# Design review of an antibody Fv against a bacterial peptidase A2 domain-containing protein

Target sequence: MTRLVFSYIEQKHPVFGTVNRPLIKIAFYYERFGKWLSIGKLLVDTGADISVIPLPFGQILITDIELGQPIQLGGVLSSNLMANAFVHRVKARIGDHIFEVPVAVSMSSKIPPIFGRQEALDQFMVSFVHGKELILEI

Starting Fv: VH: QVQLQQPGTELVKPGASVKLSCKASGYTSDSSYMHWVKQRPGQGLEWIGHIRIGNGKTNYNEKFKRMATLTVDKSSSTAYMQLSSLTSEDSAVYYCARDHWSVRSILLYWGQGTSVTVSS VL: EIQMTQTTSSLSASLGDRVTISCRASQDIGNNLNWYQQKPDGTVKLLIYYTSRLLSGVPSRFSGSGSGTDYSLTISNLEQEDIATYFCQQSYSSPWTFGGGTKLEIK

The site combined a helical stretch (L61, E66, L67), strand residues (including Q69, P70, F86, H88 to K91, and E100) and nearby loops (including E31, R32 and I62). Heavy CDR-H3 occupied its middle, CDR-H1 and CDR-H2 reached the acidic E31 and E100, and the light chain covered E66 to P70.

Binder residues are marked heavy or light and numbered sequentially along each chain; unmarked residues are the target's. All structures and outcomes were computed, and none was checked by experiment.

## CDR-H3 and the light-chain surface around L67

Trial 1 made light S52N at a CDR-L2 position with no lasting target contact. Predicted binding was essentially unchanged, and the starting design remained the baseline. The asparagine did not engage the target either.

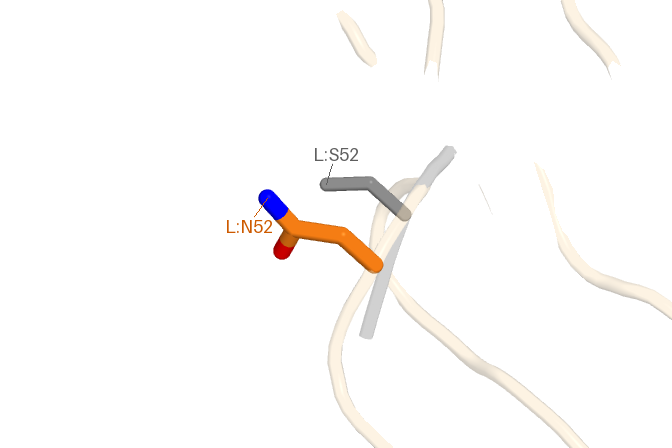
Light S52N, with the old side chain gray and the new one orange; target residues, blue in other close-ups, are too distant to be drawn. The close-ups each come from a single predicted structure, whose polar contacts are dashed; the text goes by what most predictions agree on, which may be fewer bonds.

Trial 2 combined heavy S29K/W101Y/V103E. The serine had hydrogen-bonded to E31, the tryptophan had rested against E31, L61, I62 and V90, and the valine against L67 and H88. The result was a large predicted loss, and the variant could not be placed reliably. Shrinking the aromatic ring and putting a charge beside L67 were plausible causes, though neither was isolated.

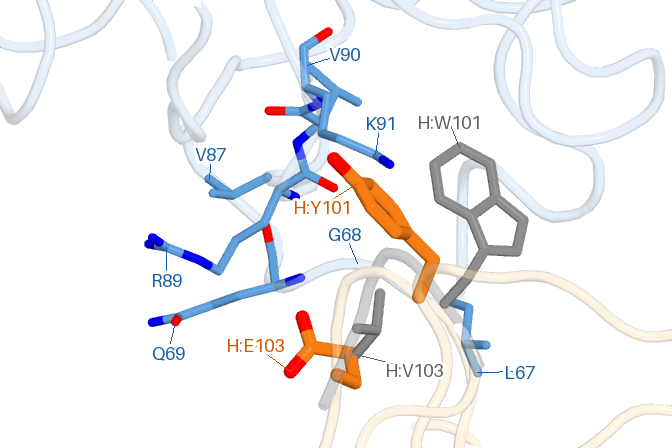
Heavy W101Y/V103E, overlaid on the earlier pose, with L67 to Q69 and R89 to K91.

Trial 3 joined heavy V103T with light R49 and M55, the substitutions Y49R/L55M. The valine had contacted L67 and H88, the framework tyrosine had met L67 and the E66 backbone, and the leucine had no steady partner. The variant was predicted to bind better and became the baseline. Light R49 hydrogen-bonded to the backbones of both E66 and L67, heavy T103 stayed against L67, and light M55 grazed it. Heavy L108 reached L67 and light G30 reached Q69, while heavy H100 released T63 and heavy W101 released L61. Arginine's several donors may have suited the backbone carbonyls.

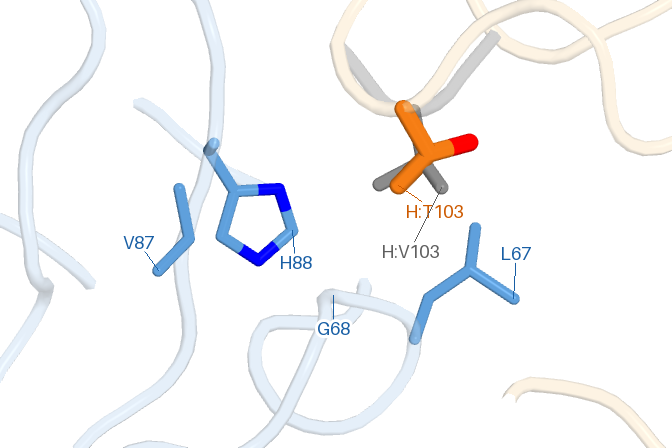
Heavy V103T beside L67, G68, V87 and H88.

## The acidic residues E31 and E100

In trial 4, heavy S31A/R52K replaced a serine hydrogen-bonded to E31 and K91 and an arginine salt-bridged to E100. The pair was computed to be unfavorable. Alanine only brushed E31, and lysine, despite its positive charge, held no steady contact.

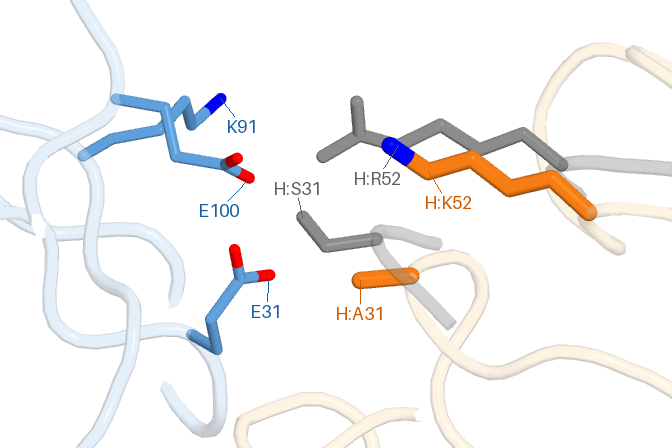
Heavy S31A/R52K with E31, K91 and E100.

Trial 5 changed that E100-bridging arginine alone, as heavy R52S. A predicted loss followed. Serine made no lasting contact, so both replacements had lost the bridge, suggesting that it needed arginine's reach and forked guanidinium group.

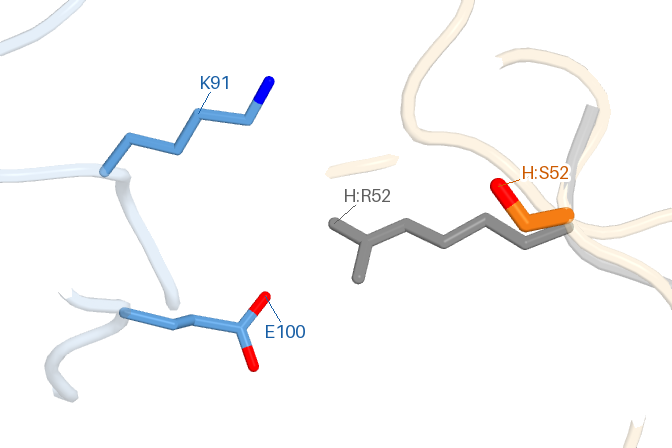
Heavy R52S near K91 and E100.

## The rim of the interface

Trial 6 introduced light T51I, where threonine had no steady contact. This was predicted to stabilize the complex and was carried forward. Isoleucine also stayed off the target, but light N31 gained hydrogen bonds to Q69 and the P70 backbone as light G30 lost its bond to Q69. The effect was probably indirect, through repositioning of CDR-L1.

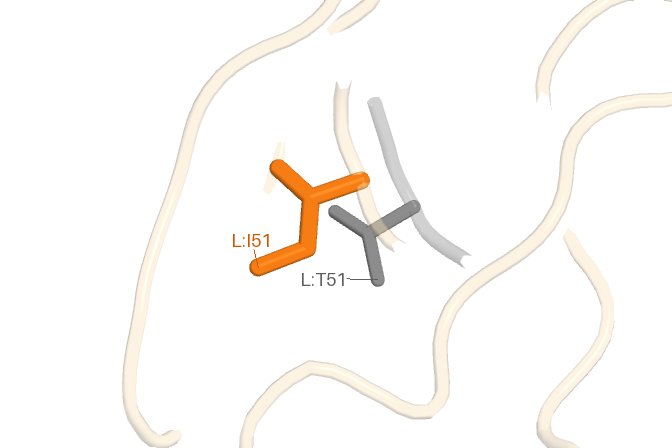
Light T51I, with no target residue near enough to draw.

Trial 7 combined heavy Y27S/S105H with light S52N. Of the original residues, only the tyrosine had reached the target, skimming E31. The computed outcome was neutral, and the baseline stood. None of the new side chains engaged the target, although heavy T103 added contacts with G68 and H88.

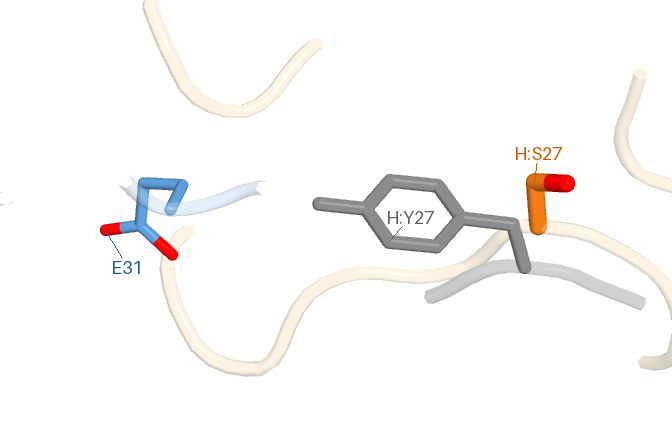
Heavy Y27S near E31.

Trial 8 made light S52N/P95S at positions without stable target contacts. It gave a predicted gain, and both substitutions were kept. Neither new residue found a partner. Heavy R104 lost its close like-charge approach to R89, while heavy L108 left L67 and light R49 lost its L67 backbone bond. Reduced repulsion may have helped, but the contacts offered no clear explanation. The earlier neutral results with light S52N pointed toward light P95S, which was never tested alone.

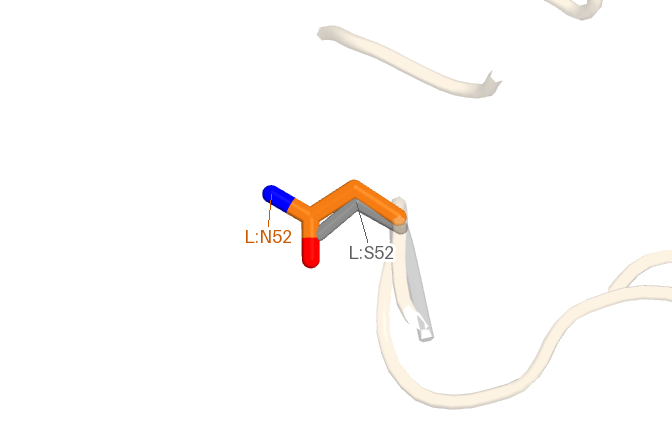
Light S52N, with no target residue within drawing range.

## The L67 to P70 stretch and the H88 to R89 strand

Trial 9 made light Y50Q, replacing a ring that lay across G68, Q69 and P70. The variant was predicted to bind far worse. Glutamine still touched Q69 and P70 and added a hydrogen bond to the L67 backbone, but light N31 lost its Q69 packing and P70 bond. A flexible amide apparently could not replace the broad aromatic face.

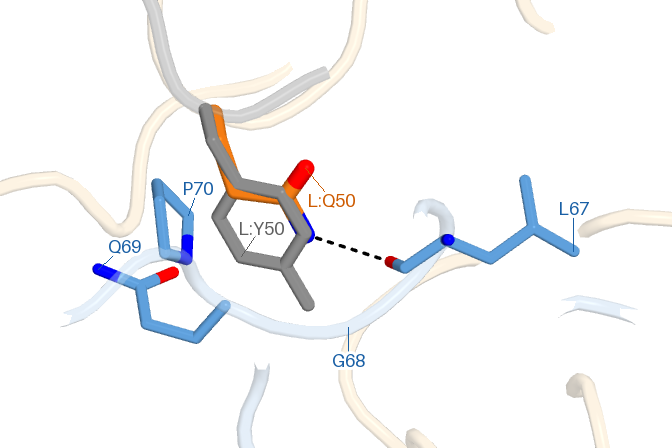
Light Y50Q beside L67, G68, Q69 and P70.

In trial 10, heavy Y27L/T103P replaced a tyrosine that skimmed E31 and R32 and a threonine resting on L67. This was computed to be strongly unfavorable. Leucine had no steady contact and proline met L67 and G68, but heavy S102 lost its backbone-to-backbone hydrogen bond with R89. Proline's constrained geometry may have disrupted that neighboring bond.

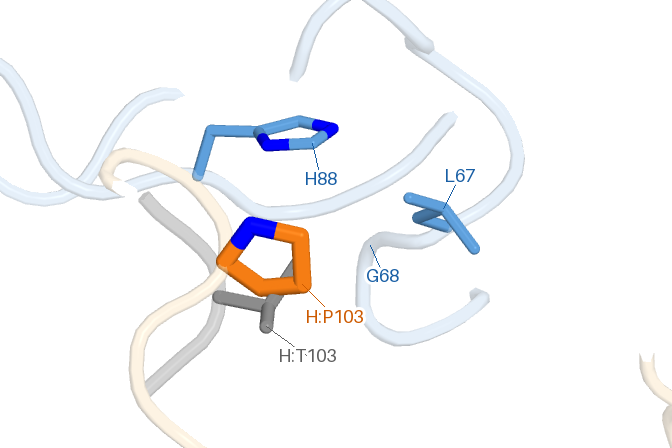
Heavy T103P with L67, G68 and H88.

Trial 11 paired heavy S102G/R104G with light R49K. The serine had held H88 and the R89 backbone, the heavy arginine had lain along R89 and bridged to E100, and the light arginine had met L67 and the E66 backbone. The predicted loss was large, with no dependable binding arrangement. The glycines removed contacting side chains and probably loosened CDR-H3, though the lysine's share was unknown.

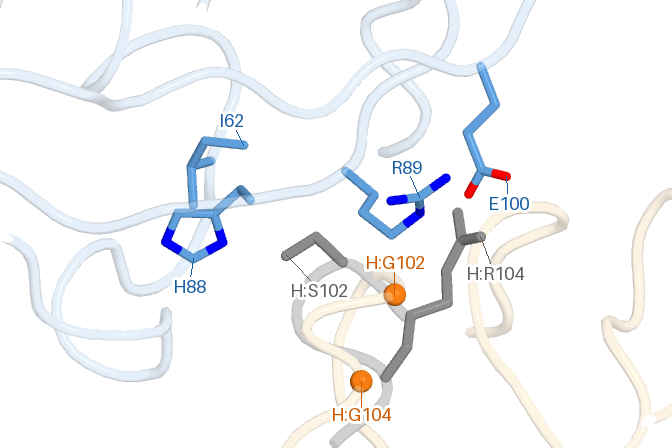
Heavy S102G/R104G with I62, H88, R89 and E100.

Trial 12 restored starting residues through heavy T103V and light R49Y. Both outgoing residues had touched L67, and the arginine had also bonded to the E66 backbone. The reversion was predicted to destabilize the complex. Yet tyrosine kept that bond, and valine contacted L67, G68 and H88. Losing a positive charge near E66 may have mattered, as may heavy R104's renewed approach to R89.

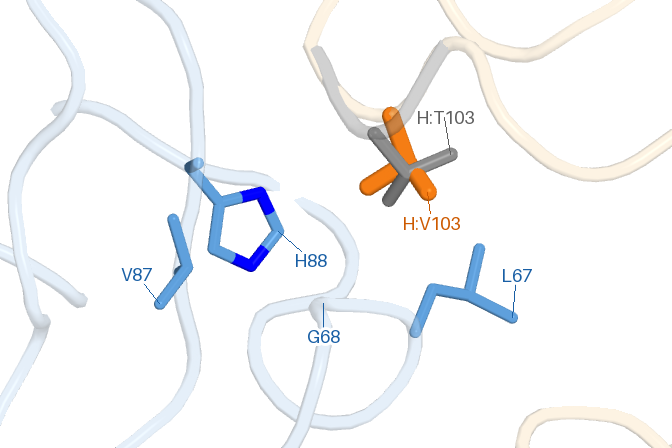
Heavy T103V among L67, G68, V87 and H88.

Trial 13 instead paired heavy T103V with light M55L, at positions that both contacted L67. Predicted binding held level, leaving the baseline in place. Valine met L67 and G68, leucine grazed L67, and light R49 regained its L67 backbone bond. Read with trial 12, this suggested that light R49 was the main contributor in trial 3.

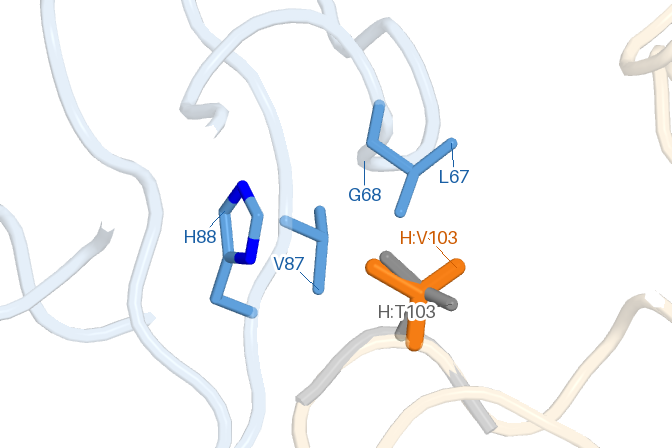
Heavy T103V shown with L67, G68, V87 and H88.

Trial 14 combined heavy T103A/I106A with light Y50S. The threonine had rested on L67, the isoleucine had brushed it, and the tyrosine had covered G68 to P70. The set was computed to be unfavorable. Heavy A103 still met L67, heavy A106 had no partner, and light S50 retained only P70. Heavy S105 gained packing against Q69 while light N31 lost it. As in trial 9, the missing ring was a likely cause.

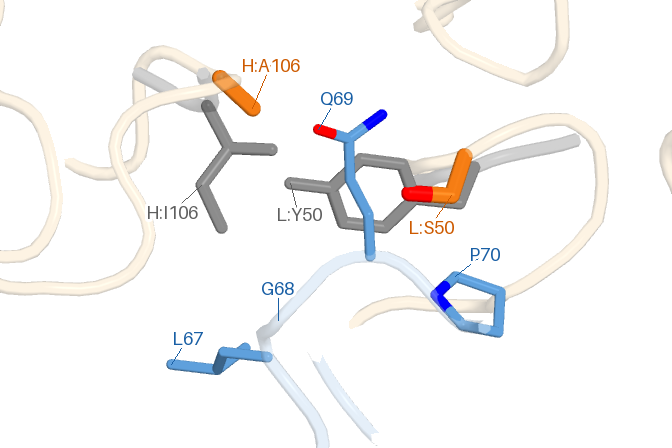
Light Y50S and heavy I106A alongside L67 to P70.

## The E31 to R32 loop and H88

Trial 15 made heavy Y27E/S29R/S102G. The tyrosine had skimmed E31 and R32, heavy S29 had hydrogen-bonded to E31, and heavy S102 had held H88 and the R89 backbone. The variant was predicted to bind worse. Glutamate grazed R32, while arginine lay against E31 and R32, bringing positive charges together. Glycine kept the backbone bond but lost H88, and heavy W101 left E31. Either the repulsion or the lost contacts could have been responsible.

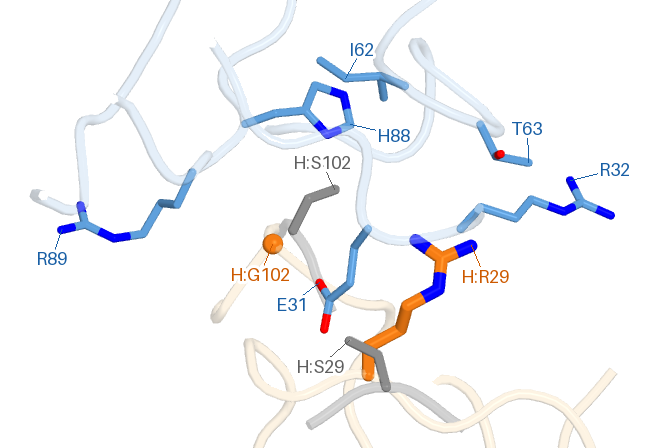
Heavy S29R/S102G with E31, R32, I62, T63, H88 and R89.

## The whole interface

The best design came from trial 8 and carried heavy V103T with light Y49R/T51I/S52N/L55M/P95S. It was predicted to bind far better than the start, with a confidently modelled interface.

Final Fv: VH: QVQLQQPGTELVKPGASVKLSCKASGYTSDSSYMHWVKQRPGQGLEWIGHIRIGNGKTNYNEKFKRMATLTVDKSSSTAYMQLSSLTSEDSAVYYCARDHWSTRSILLYWGQGTSVTVSS VL: EIQMTQTTSSLSASLGDRVTISCRASQDIGNNLNWYQQKPDGTVKLLIRYINRLMSGVPSRFSGSGSGTDYSLTISNLEQEDIATYFCQQSYSSSWTFGGGTKLEIK

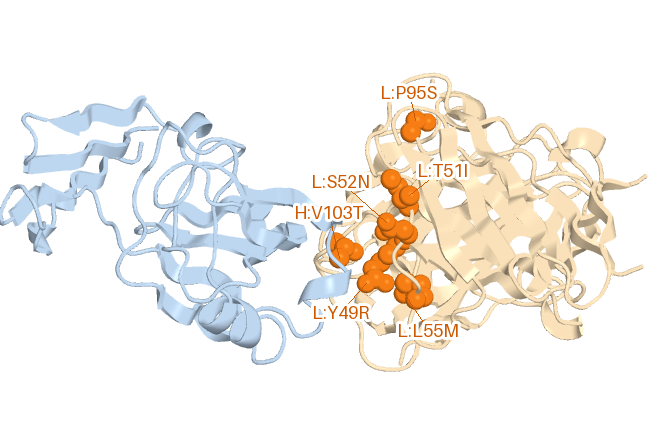
The final complex, with the target pale blue, the binder pale orange and side chains that differ from the start as orange spheres.

The predictions favored arginine at heavy 52 for E100, arginine at light 49 near E66, and an aromatic ring at light 50 over G68 to P70. Heavy 103 accepted threonine or valine against L67. Combined substitutions also supported, less directly, a large aromatic at heavy 101, serine at heavy 102 for H88, arginine at heavy 104 for E100, and small hydrogen-bonding residues at heavy 29 and 31 for E31. Light R53, which bridged to E66, was never varied. Light I51 and the light N52/S95 pair were favored without contacting the target. The predictions argued against shortening the contacting arginines, removing the light 50 ring and, more tentatively, placing positive charge beside R32 or glycine, proline or glutamate in the middle of CDR-H3.